The binder covered a mixed surface on its target, a PTS EIIA type-1 domain-containing protein from Lactobacillaceae. Exposed methionines and valines lay beside a pair of histidines, with acidic residues on the neighbouring loops and strands.

Target sequence: MFGFNKHESTDELIAPIDGTIVNLKTVSDPVFAQGMMGDGFAIKPDLSSSELLAPISGKVTVAQGHAVGIERDDGLEFLIHIGIDTVSLKGAPFTIFVKQGKKVKAGTPLVDIDWNQIITNKLDPTVMVLIPNSKTNLGSLNVAEEPVTKNQSIGQATAK

Starting minibinder, 81 residues: MESIEELIEELIKFFEEFDGMEITDEFLEIILEAAYEMYELYIKNGYKLPKRNEPGLGTALSAARNKAFRKKRKLEKEKKQ

In silico complex, binder last:
């Protein structure tokens, strides 16, 4: 019956923030564009939108400054990375609402972002939704490259 | 100083000062593995690992830090069976 099904959440992805979804390969930094942190997609954010939501349900694995990690019940790992080179700001722009070990649902607020601190430091505000274990655990990733509003259904990530 | 050594130094500094973590011998081994894996990924993809004060070092640091956390988490799971 369901003894082997570890999913407590759907394969559905929601937009974590208002913006425009773009292909990860178009991001300027090769760490993201060349898949060094896994497959995924990017969002060019609407800077009037400051609250970042969980794009999937799961358990928080990391919640540190510019990045929040979530492991879905089927083992697929997600990392939401806010901005490029923003680790250098040592968490200053980010108010984090969750901590490691917390279970969240898609749509749960994770972070409030002070875009001004990113922009005045001349950093790229692009948000990346990455799947660090994609090489071994990702079956398919289907996300439409279009303008989106947060909480909007944007596609699916299916585990192997 | 080589870029890999600079990345390792920045990782250790970040883990101690920002993350508040103790750098045990075990954790240092994890940090070194993560840093060298990032270095190899840059080389494999035809890129130089950025030096201190060059654009992109922050992203390399972020990526290496994430690799280290994932390795640490995996090791902790193995110890728990």
């Amino acid at each position: 019956m369901f003894g082997f099904n570890k999913h407590e959440s759907t394969d559905e992805l929601i937009a974590p923030i208002d913006g425009t979804i773009v292909n990860l390969k178009t991001v300027s930094d090769p760490v993201f564009a060349q898949g060094m942190m896994g497959d995924g997609f990017a969002i060019k954010p609407d800077l009037s939108s400051s609250e970042l939501l969980a794009p999937i349900s799961g358990k928080v694995t990391v919640a540190q400054g510019h990045a929040v990690g979530i492991e879905r019940d089927d083992g697929l790992e997600f990392l939401i990375h806010i901005g490029i080179d923003t680790v250098s700001l040592k968490g200053a722009p980010f108010t984090i609402f969750v901590k490691q070990g917390k279970k969240v649902k898609a749509g749960t607020p994770l972070v409030d972002i002070d875009w001004n601190q990113i922009i005045t430091n001349k950093l790229d505000p692009t948000v990346m939704v990455l799947i660090p274990n994609s090489k071994t655990n990702l079956g398919s990733l289907n996300v439409a490259e279009e303008p989106v509003t947060k909480n909007q259904s944007i596609g699916q990530a299916t585990a192997k | 100083m080589e870029s890999i050594e600079e990345l390792i130094e920045e990782l250790i500094k970040f883990f101690e000062e920002f993350d508040g973590m103790e750098i045990t011998d075990e954790f240092l081994e994890i940090i070194l593995e993560a840093a060298y894996e990032m270095y190899e990924l840059y080389i494999k993809n035809g890129y130089k690992l950025p030096k201190r004060n060059e654009p992109g070092l922050g992203t390399a640091l972020s990526a290496a830090r994430n690799k280290a956390f994932r390795k640490k988490r995996k090791l902790e799971k193995e110890k728990k069976q």

All structures and binding changes described here were predicted by computation, not observed in experiments.

The binder's third helix ran across the site, from target D29 and D85, past H66 and H81, to E71 and E77. Its second helix lay against target V31 and M36, and its first reached target V87 and K90. Each candidate was built on the baseline, the best design up to that point, and replaced it only if predicted to bind better.

## Candidate 1

The substitutions were D19→Y in helix 1 and L57→H, N66→Y and K77→R in helix 3. Binder D19 and L57 had only grazed target Q64 and D85, respectively. N66 had rested on target M37 and L79, and K77 had formed a salt bridge with target E71.

The predicted call was enhanced binding, and this became the baseline. Y66 kept the old contacts, added target V62 and P132, and hydrogen-bonded to target E77. Y19 settled against target Q64, while H57 and R77 behaved like their predecessors. A tyrosine at 66 plausibly suited a hydrophobic patch with an acidic rim, although its share of the gain was not isolated.

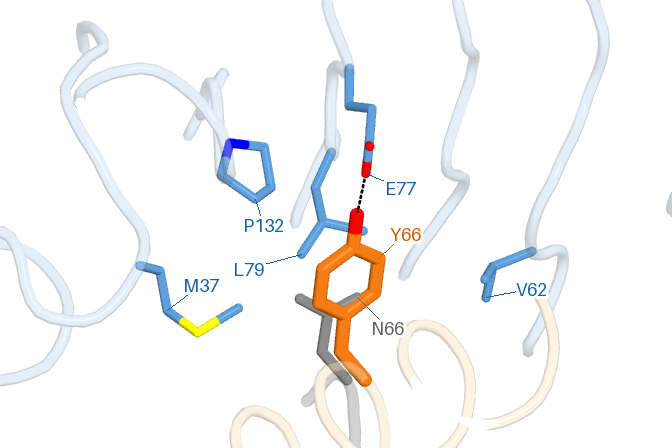
N66→Y, with the old side chain in gray, the new one in orange, and target M37, V62, E77, L79 and P132 in blue. Each close-up shows one of several predicted models, with close polar atoms joined by dashes; the discussion ignores those that don't recur across predictions.

## Candidate 2

This candidate combined F18→R, N45→H, R65→A and F69→Q. In the baseline, F18 had no steady partner, N45 in helix 2 lay against target Q34 and M36, R65 skimmed target Q64, H66 and V87, and F69 covered target V62 and Q64.

Its predicted affinity came out ahead of the baseline's, and all four substitutions were carried forward. R18 hydrogen-bonded to the backbone of target Q64 and leaned on K90. Binder Q69 kept target V62 and also bonded to Q64. H45 retained the old contacts, A65 made none, and F14 gained target Q64, H66 and V87. Better polar pairing around Q64 may explain the gain.

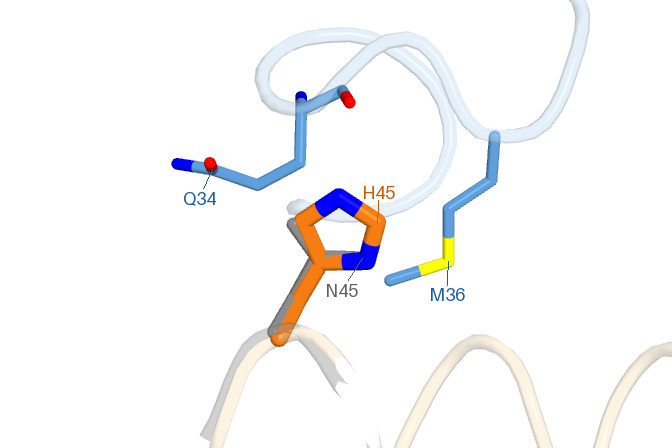
N45→H beside target Q34 and M36.

## Candidate 3

Next came Y19→N, T59→V, Y66→V and R73→T. T59, early in helix 3, had hydrogen-bonded to target D29 and D85 while touching V31 and F32. Y19 had bonded to target Q64, Y66 had covered the patch around target L79, and R73 had paired with target E77.

The computed verdict was strongly detrimental, and the baseline stood. V59 occupied the same site without hydrogen bonds, V66 lost target P132 and E77, N19 lost target Q64, and T73 traded its salt bridge for bonds to target T61 and Q100. Valine has threonine's shape but no hydroxyl, so it probably served the aspartates poorly.

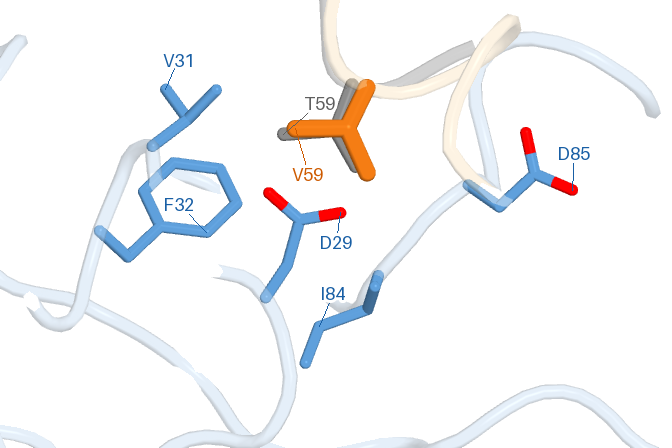
T59→V among target D29, V31, F32, I84 and D85.

## Candidate 4

The substitutions were F14→I, Y42→M, Y47→L and A63→Y. F14 had touched target Q64, H66 and V87; Y42, target V31 and M36; the loop residue Y47, target P30 and Q34; and A63, target M37.

Carrying these, the binder was predicted to be greatly impaired relative to the baseline. Its pose shifted. M42 and Y63 kept their partners, but I14 only brushed target V87 and L47 lost target Q34. Smaller side chains may have loosened the edges while the bulk at 63 displaced helix 3.

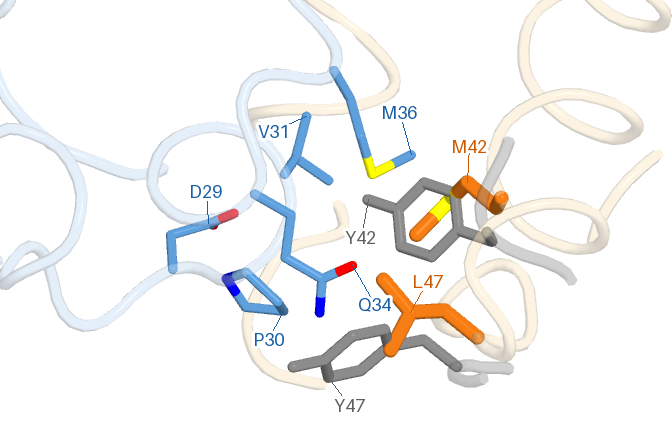
Y42→M and Y47→L near target P30, V31, Q34 and M36.

## Candidate 5

Here F14→Q, Y42→F, H45→L and T59→A came together. F14 had lain over target Q64, H66 and V87, Y42 and H45 had shared target M36, and T59 had bridged target D29 and D85.

With these made, recognition of the target was expected to deteriorate. A59 kept a backbone bond to target D85 but had no side-chain bonds, Q14 scarcely reached target V87, and L45 lost target Q34. F42 preserved the tyrosine's contacts, so the cost more likely arose at the other positions.

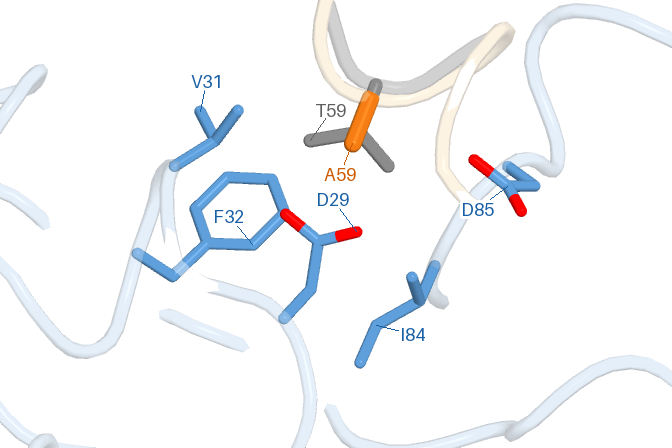
T59→A with target D29, V31, F32, I84 and D85.

## Candidate 6

This candidate carried F14→Y, S62→R, Y66→F and R73→A. Binder S62 had hydrogen-bonded to target H66 and H81, and F14 had also touched that H66. Binder Y66 and R73 had both engaged target E77.

By prediction, it bound far less tightly than the baseline. No reliable pose emerged, so new contacts could not be assigned. Arginine may have been too large for the histidine site, and neither phenylalanine nor alanine could offer the glutamate a side-chain hydrogen bond.

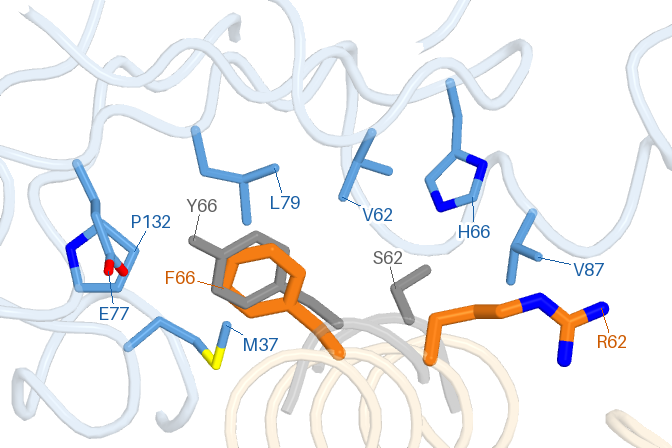
Y66→F and S62→R with target M37, V62, H66, E77 and L79.

## Candidate 7

The substitutions were R18→K, Y42→A, Y47→R and Q69→M. R18 and Q69 had hydrogen-bonded to target Q64, while the two tyrosines had covered target P30, V31, Q34 and M36.

The predicted call was sharply reduced binding. The binder adopted another pose, in which K18 grazed target D85 and V87 and the other new residues found no steady partner. Losing aromatic packing and polar bonds together probably left too little to hold the earlier orientation.

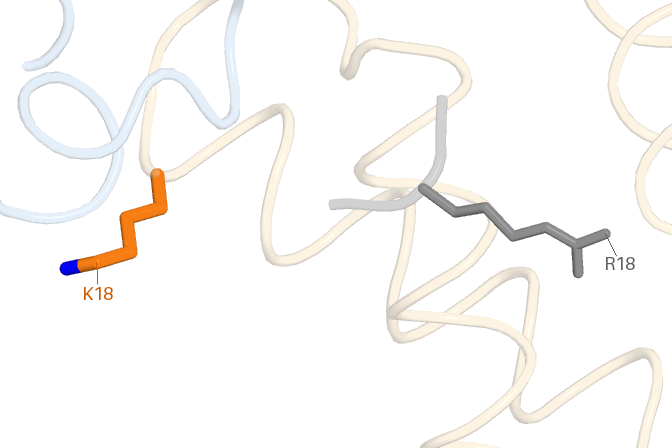
R18→K, with the old binder laid onto the new pose and no target residue close enough to draw.

## Candidate 8

This set comprised F14→W, R18→Q, M38→L and Y42→E. F14 and R18 had both met target Q64. In helix 2, M38 and Y42 had pressed on target M36, with Y42 also reaching target V31.

Modelled affinity came out far behind the baseline's. W14 kept the phenylalanine's contacts and Q18 retained only target K90. L38 and E42 had no steady contacts, and binder H45 lost its partners too. A carboxylate is a poor match for valine and methionine, which may have helped to loosen helix 2.

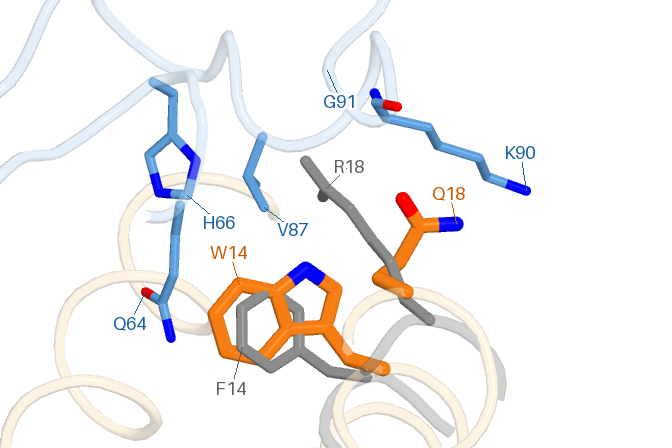
F14→W and R18→Q near target Q64, H66, V87 and K90.

## Candidate 9

Helix 3 received H57→R, T59→F, S62→V and R70→N. H57 had lightly touched target D85, T59 had bonded to the target aspartates, S62 to the target histidines, and R70 had paired with target E77.

The predicted verdict was severely detrimental. Binder F59 and V62 made packing contacts in place of hydrogen bonds, N70 lost the salt bridge, and R57 stayed marginal. Covering polar target groups without supplying bonding partners was a likely cost.

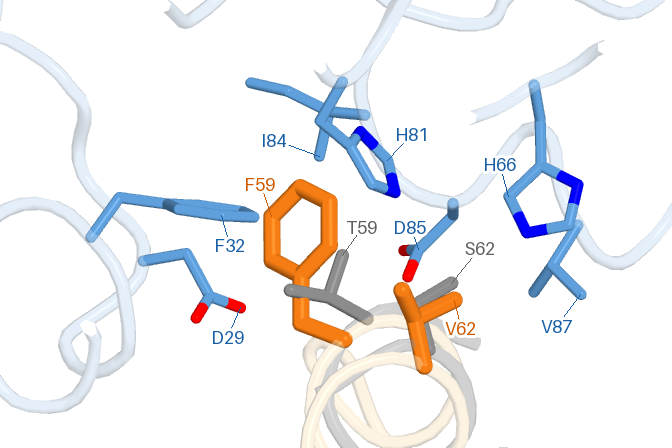
T59→F and S62→V among target D29, F32, H66, H81 and D85.

## Candidate 10

The substitutions were F14→M, T59→S, Y66→W and R70→L. F14 had contacted target Q64, H66 and V87, T59 had linked target D29 and D85, and Y66 and R70 had shared target E77.

So changed, the binder was impaired in predicted binding. S59 still bonded to target D29 but held D85 only through the binder backbone. W66 lost target V62 and E77, and M14 and L70 made only glancing contact. Even the similar replacements apparently reproduced just part of the original fit.

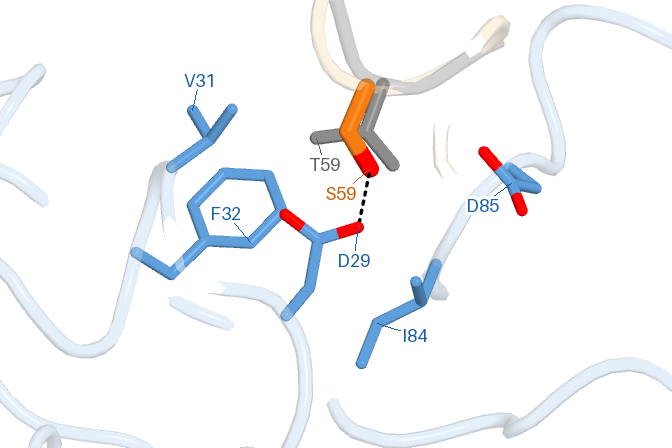
T59→S beside target D29, V31, F32, I84 and D85.

## Candidate 11

This candidate joined M38→L, L61→Y, Y66→F and R73→Y. M38 had rested on target M36 and L61 on target V87, while Y66 and R73 had bonded to target E77.

Recognition of the target was predicted to deteriorate greatly. The binder could not be placed with confidence, leaving no contacts to explain the result. Removing a hydroxyl and a positive charge from beside the glutamate was one possible cause.

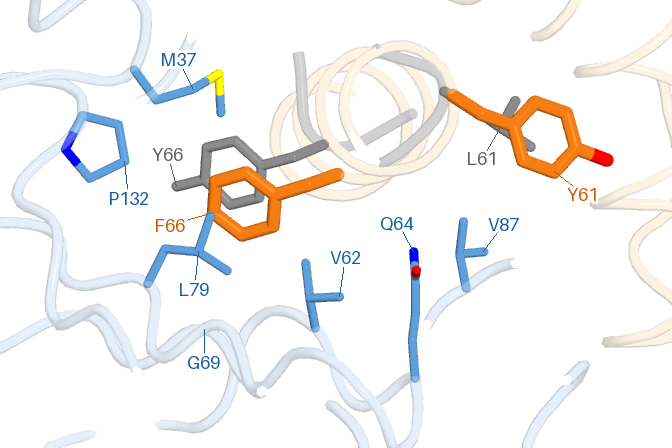
Y66→F and L61→Y with target M37, V62, Q64, L79 and V87.

## Candidate 12

Here the substitutions were R18→Q, Y42→G, Y66→F and Q69→E. R18 and Q69 had bonded to target Q64, Y42 had covered target V31 and M36, and Y66 had spanned target M37 to E77.

This variant was expected to bind much less tightly than the baseline, and its pose was uncertain. Glycine removes side-chain packing and tends to destabilize helices, while the added negative charge may have been unwelcome near an acidic surface.

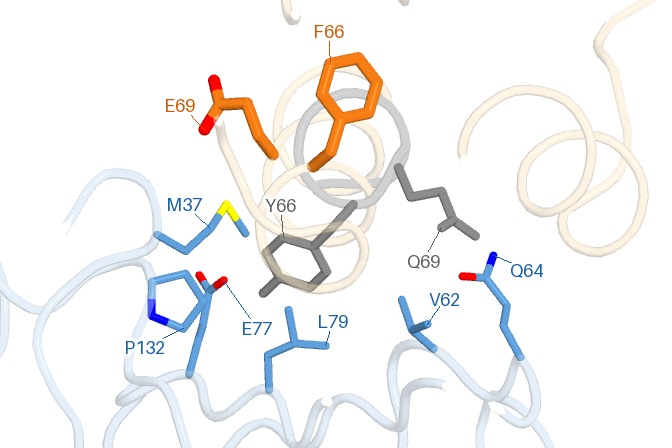
Y66→F and Q69→E, laid onto the earlier design's pose, with target M37, V62, Q64 and E77.

## Candidate 13

This set was Y42→V, L61→I, S62→N and Y66→F. Y42 had touched target V31 and M36; L61, target V87; S62, the target histidines; and Y66, the patch bordering target E77.

The computed call was greatly reduced binding, with no dependable pose. Valine and isoleucine branch close to the backbone and may have suited these helices poorly. Every candidate containing Y66→F had lacked a confident pose, which suggested a role for the hydroxyl, though that substitution was never made alone.

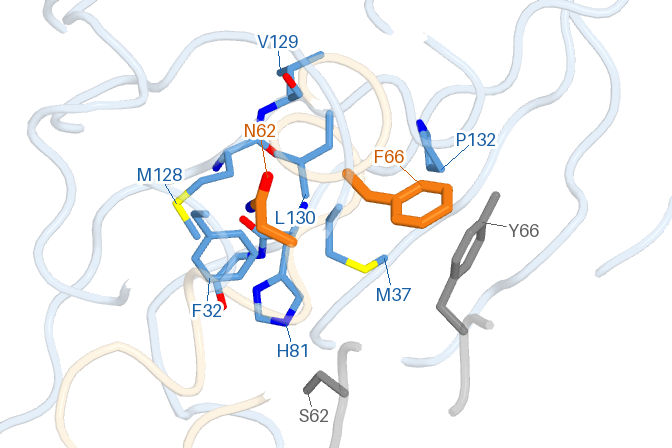
Y66→F and S62→N, laid onto the earlier design's pose, near target F32, M37, H81 and P132.

## Candidate 14

The substitutions were H45→N, S62→L, A63→Y and R73→Y. H45 had met target Q34 and M36, S62 target H66 and H81, A63 target M37, and R73 target T61 and E77.

Predicted affinity fell far behind the baseline's, and no trustworthy arrangement of the complex was found. Enlarging two adjacent small residues may have kept helix 3 from lying close to the target.

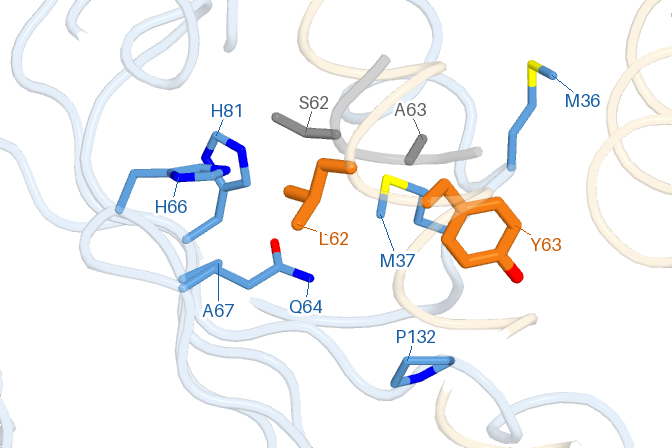
S62→L and A63→Y with target M36, M37, H66 and H81.

## Candidate 15

This candidate combined M38→Y, G58→I, K67→M and R70→K. M38 had touched target M36, and the backbone of G58 had bonded to target D85. K67 had bonded to the backbone of target M36, and R70 had paired with target E77.

The modelled verdict was heavily detrimental. The binder sat differently, with Y38 at target Q64, I58 at target P132 and N133, M67 at target V87, and K70 paired with target D29 and D85. Isoleucine perhaps blocked the close approach that glycine had allowed, and the new salt bridges evidently did not compensate.

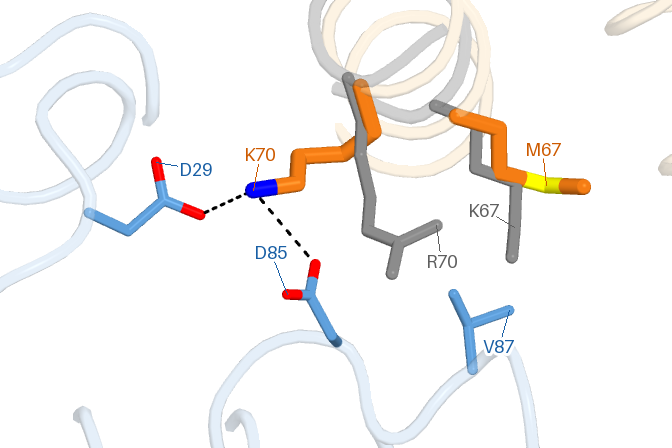
R70→K and K67→M, with the old binder laid onto the new pose, near target D29, D85 and V87.

## Candidate 16

Here Y19→M, L41→P, Y66→Q and R77→H came together. Y19 had engaged target Q64, L41 target M36, Y66 the patch around target L79, and binder R77 target E71.

Carrying them, the binder was severely impaired in computed binding, and its placement was unresolved. Proline could have disrupted helix 2, and glutamine lacked the ring that had covered the hydrophobic patch.

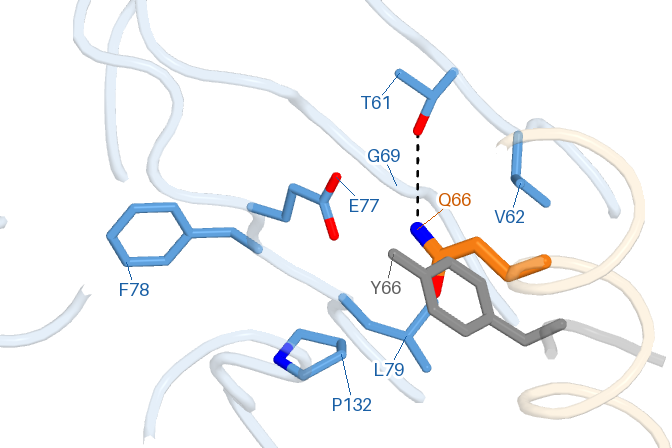
Y66→Q with target T61, V62, E77, L79 and P132.

## Candidate 17

The substitutions were Y42→D, L61→Y, K67→Q and R70→L. Y42 had lain on target V31 and M36, L61 on target V87, and K67 on target M37, while R70 had formed a salt bridge with target E77.

Recognition was predicted to deteriorate sharply, with no reliable pose to show why. Adding an aspartate at a hydrophobic contact while removing two positive charges probably matched this surface badly.

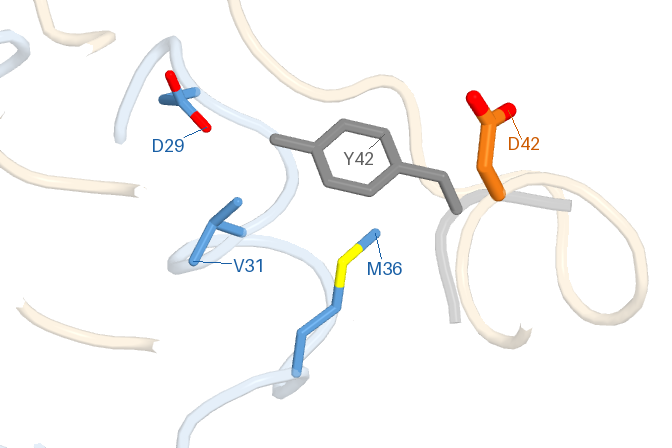
Y42→D, laid onto the earlier design's pose, beside target D29, V31 and M36.

## What the target wanted

The best design by prediction was candidate 2, which differed from the start by F18→R, D19→Y, N45→H, L57→H, R65→A, N66→Y, F69→Q and K77→R.

Final sequence: MESIEELIEELIKFFEERYGMEITDEFLEIILEAAYEMYELYIKHGYKLPKRNEPGHGTALSAAAYKAQRKKRKLEREKKQ

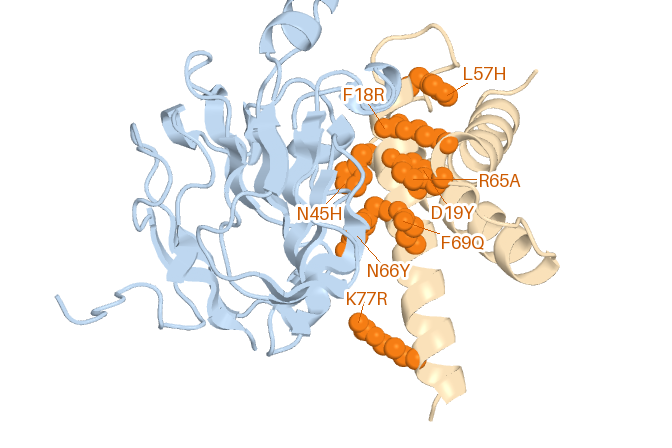
The final complex, with the target in pale blue, the binder in pale orange, and side chains that differ from the start as orange spheres.

Because substitutions always came in groups, preferences at single positions remained inferences. Along helix 3, the predictions favored G58 and T59 against the target aspartates, a small hydrogen-bonding S62 at the target histidines, and a small A63 beside it. They favored tyrosine at 66, with its ring on the hydrophobic patch and its hydroxyl at target E77, and arginines at binder 70, 73 and 77 facing the target glutamates.

On the flanks, they favored F14 for packing and R18, Y19 and Q69 for hydrogen bonds around target Q64. Binder M38, L41, H45 and an aromatic residue at 42 enclosed target M36, with Y47 over target P30 and Q34. The predictions disfavored combinations that added bulk at binder 58, 59, 62 or 63, put small or acidic residues at 42, introduced proline or glycine into helix 2, or stripped the target's carboxylates of their bonding partners.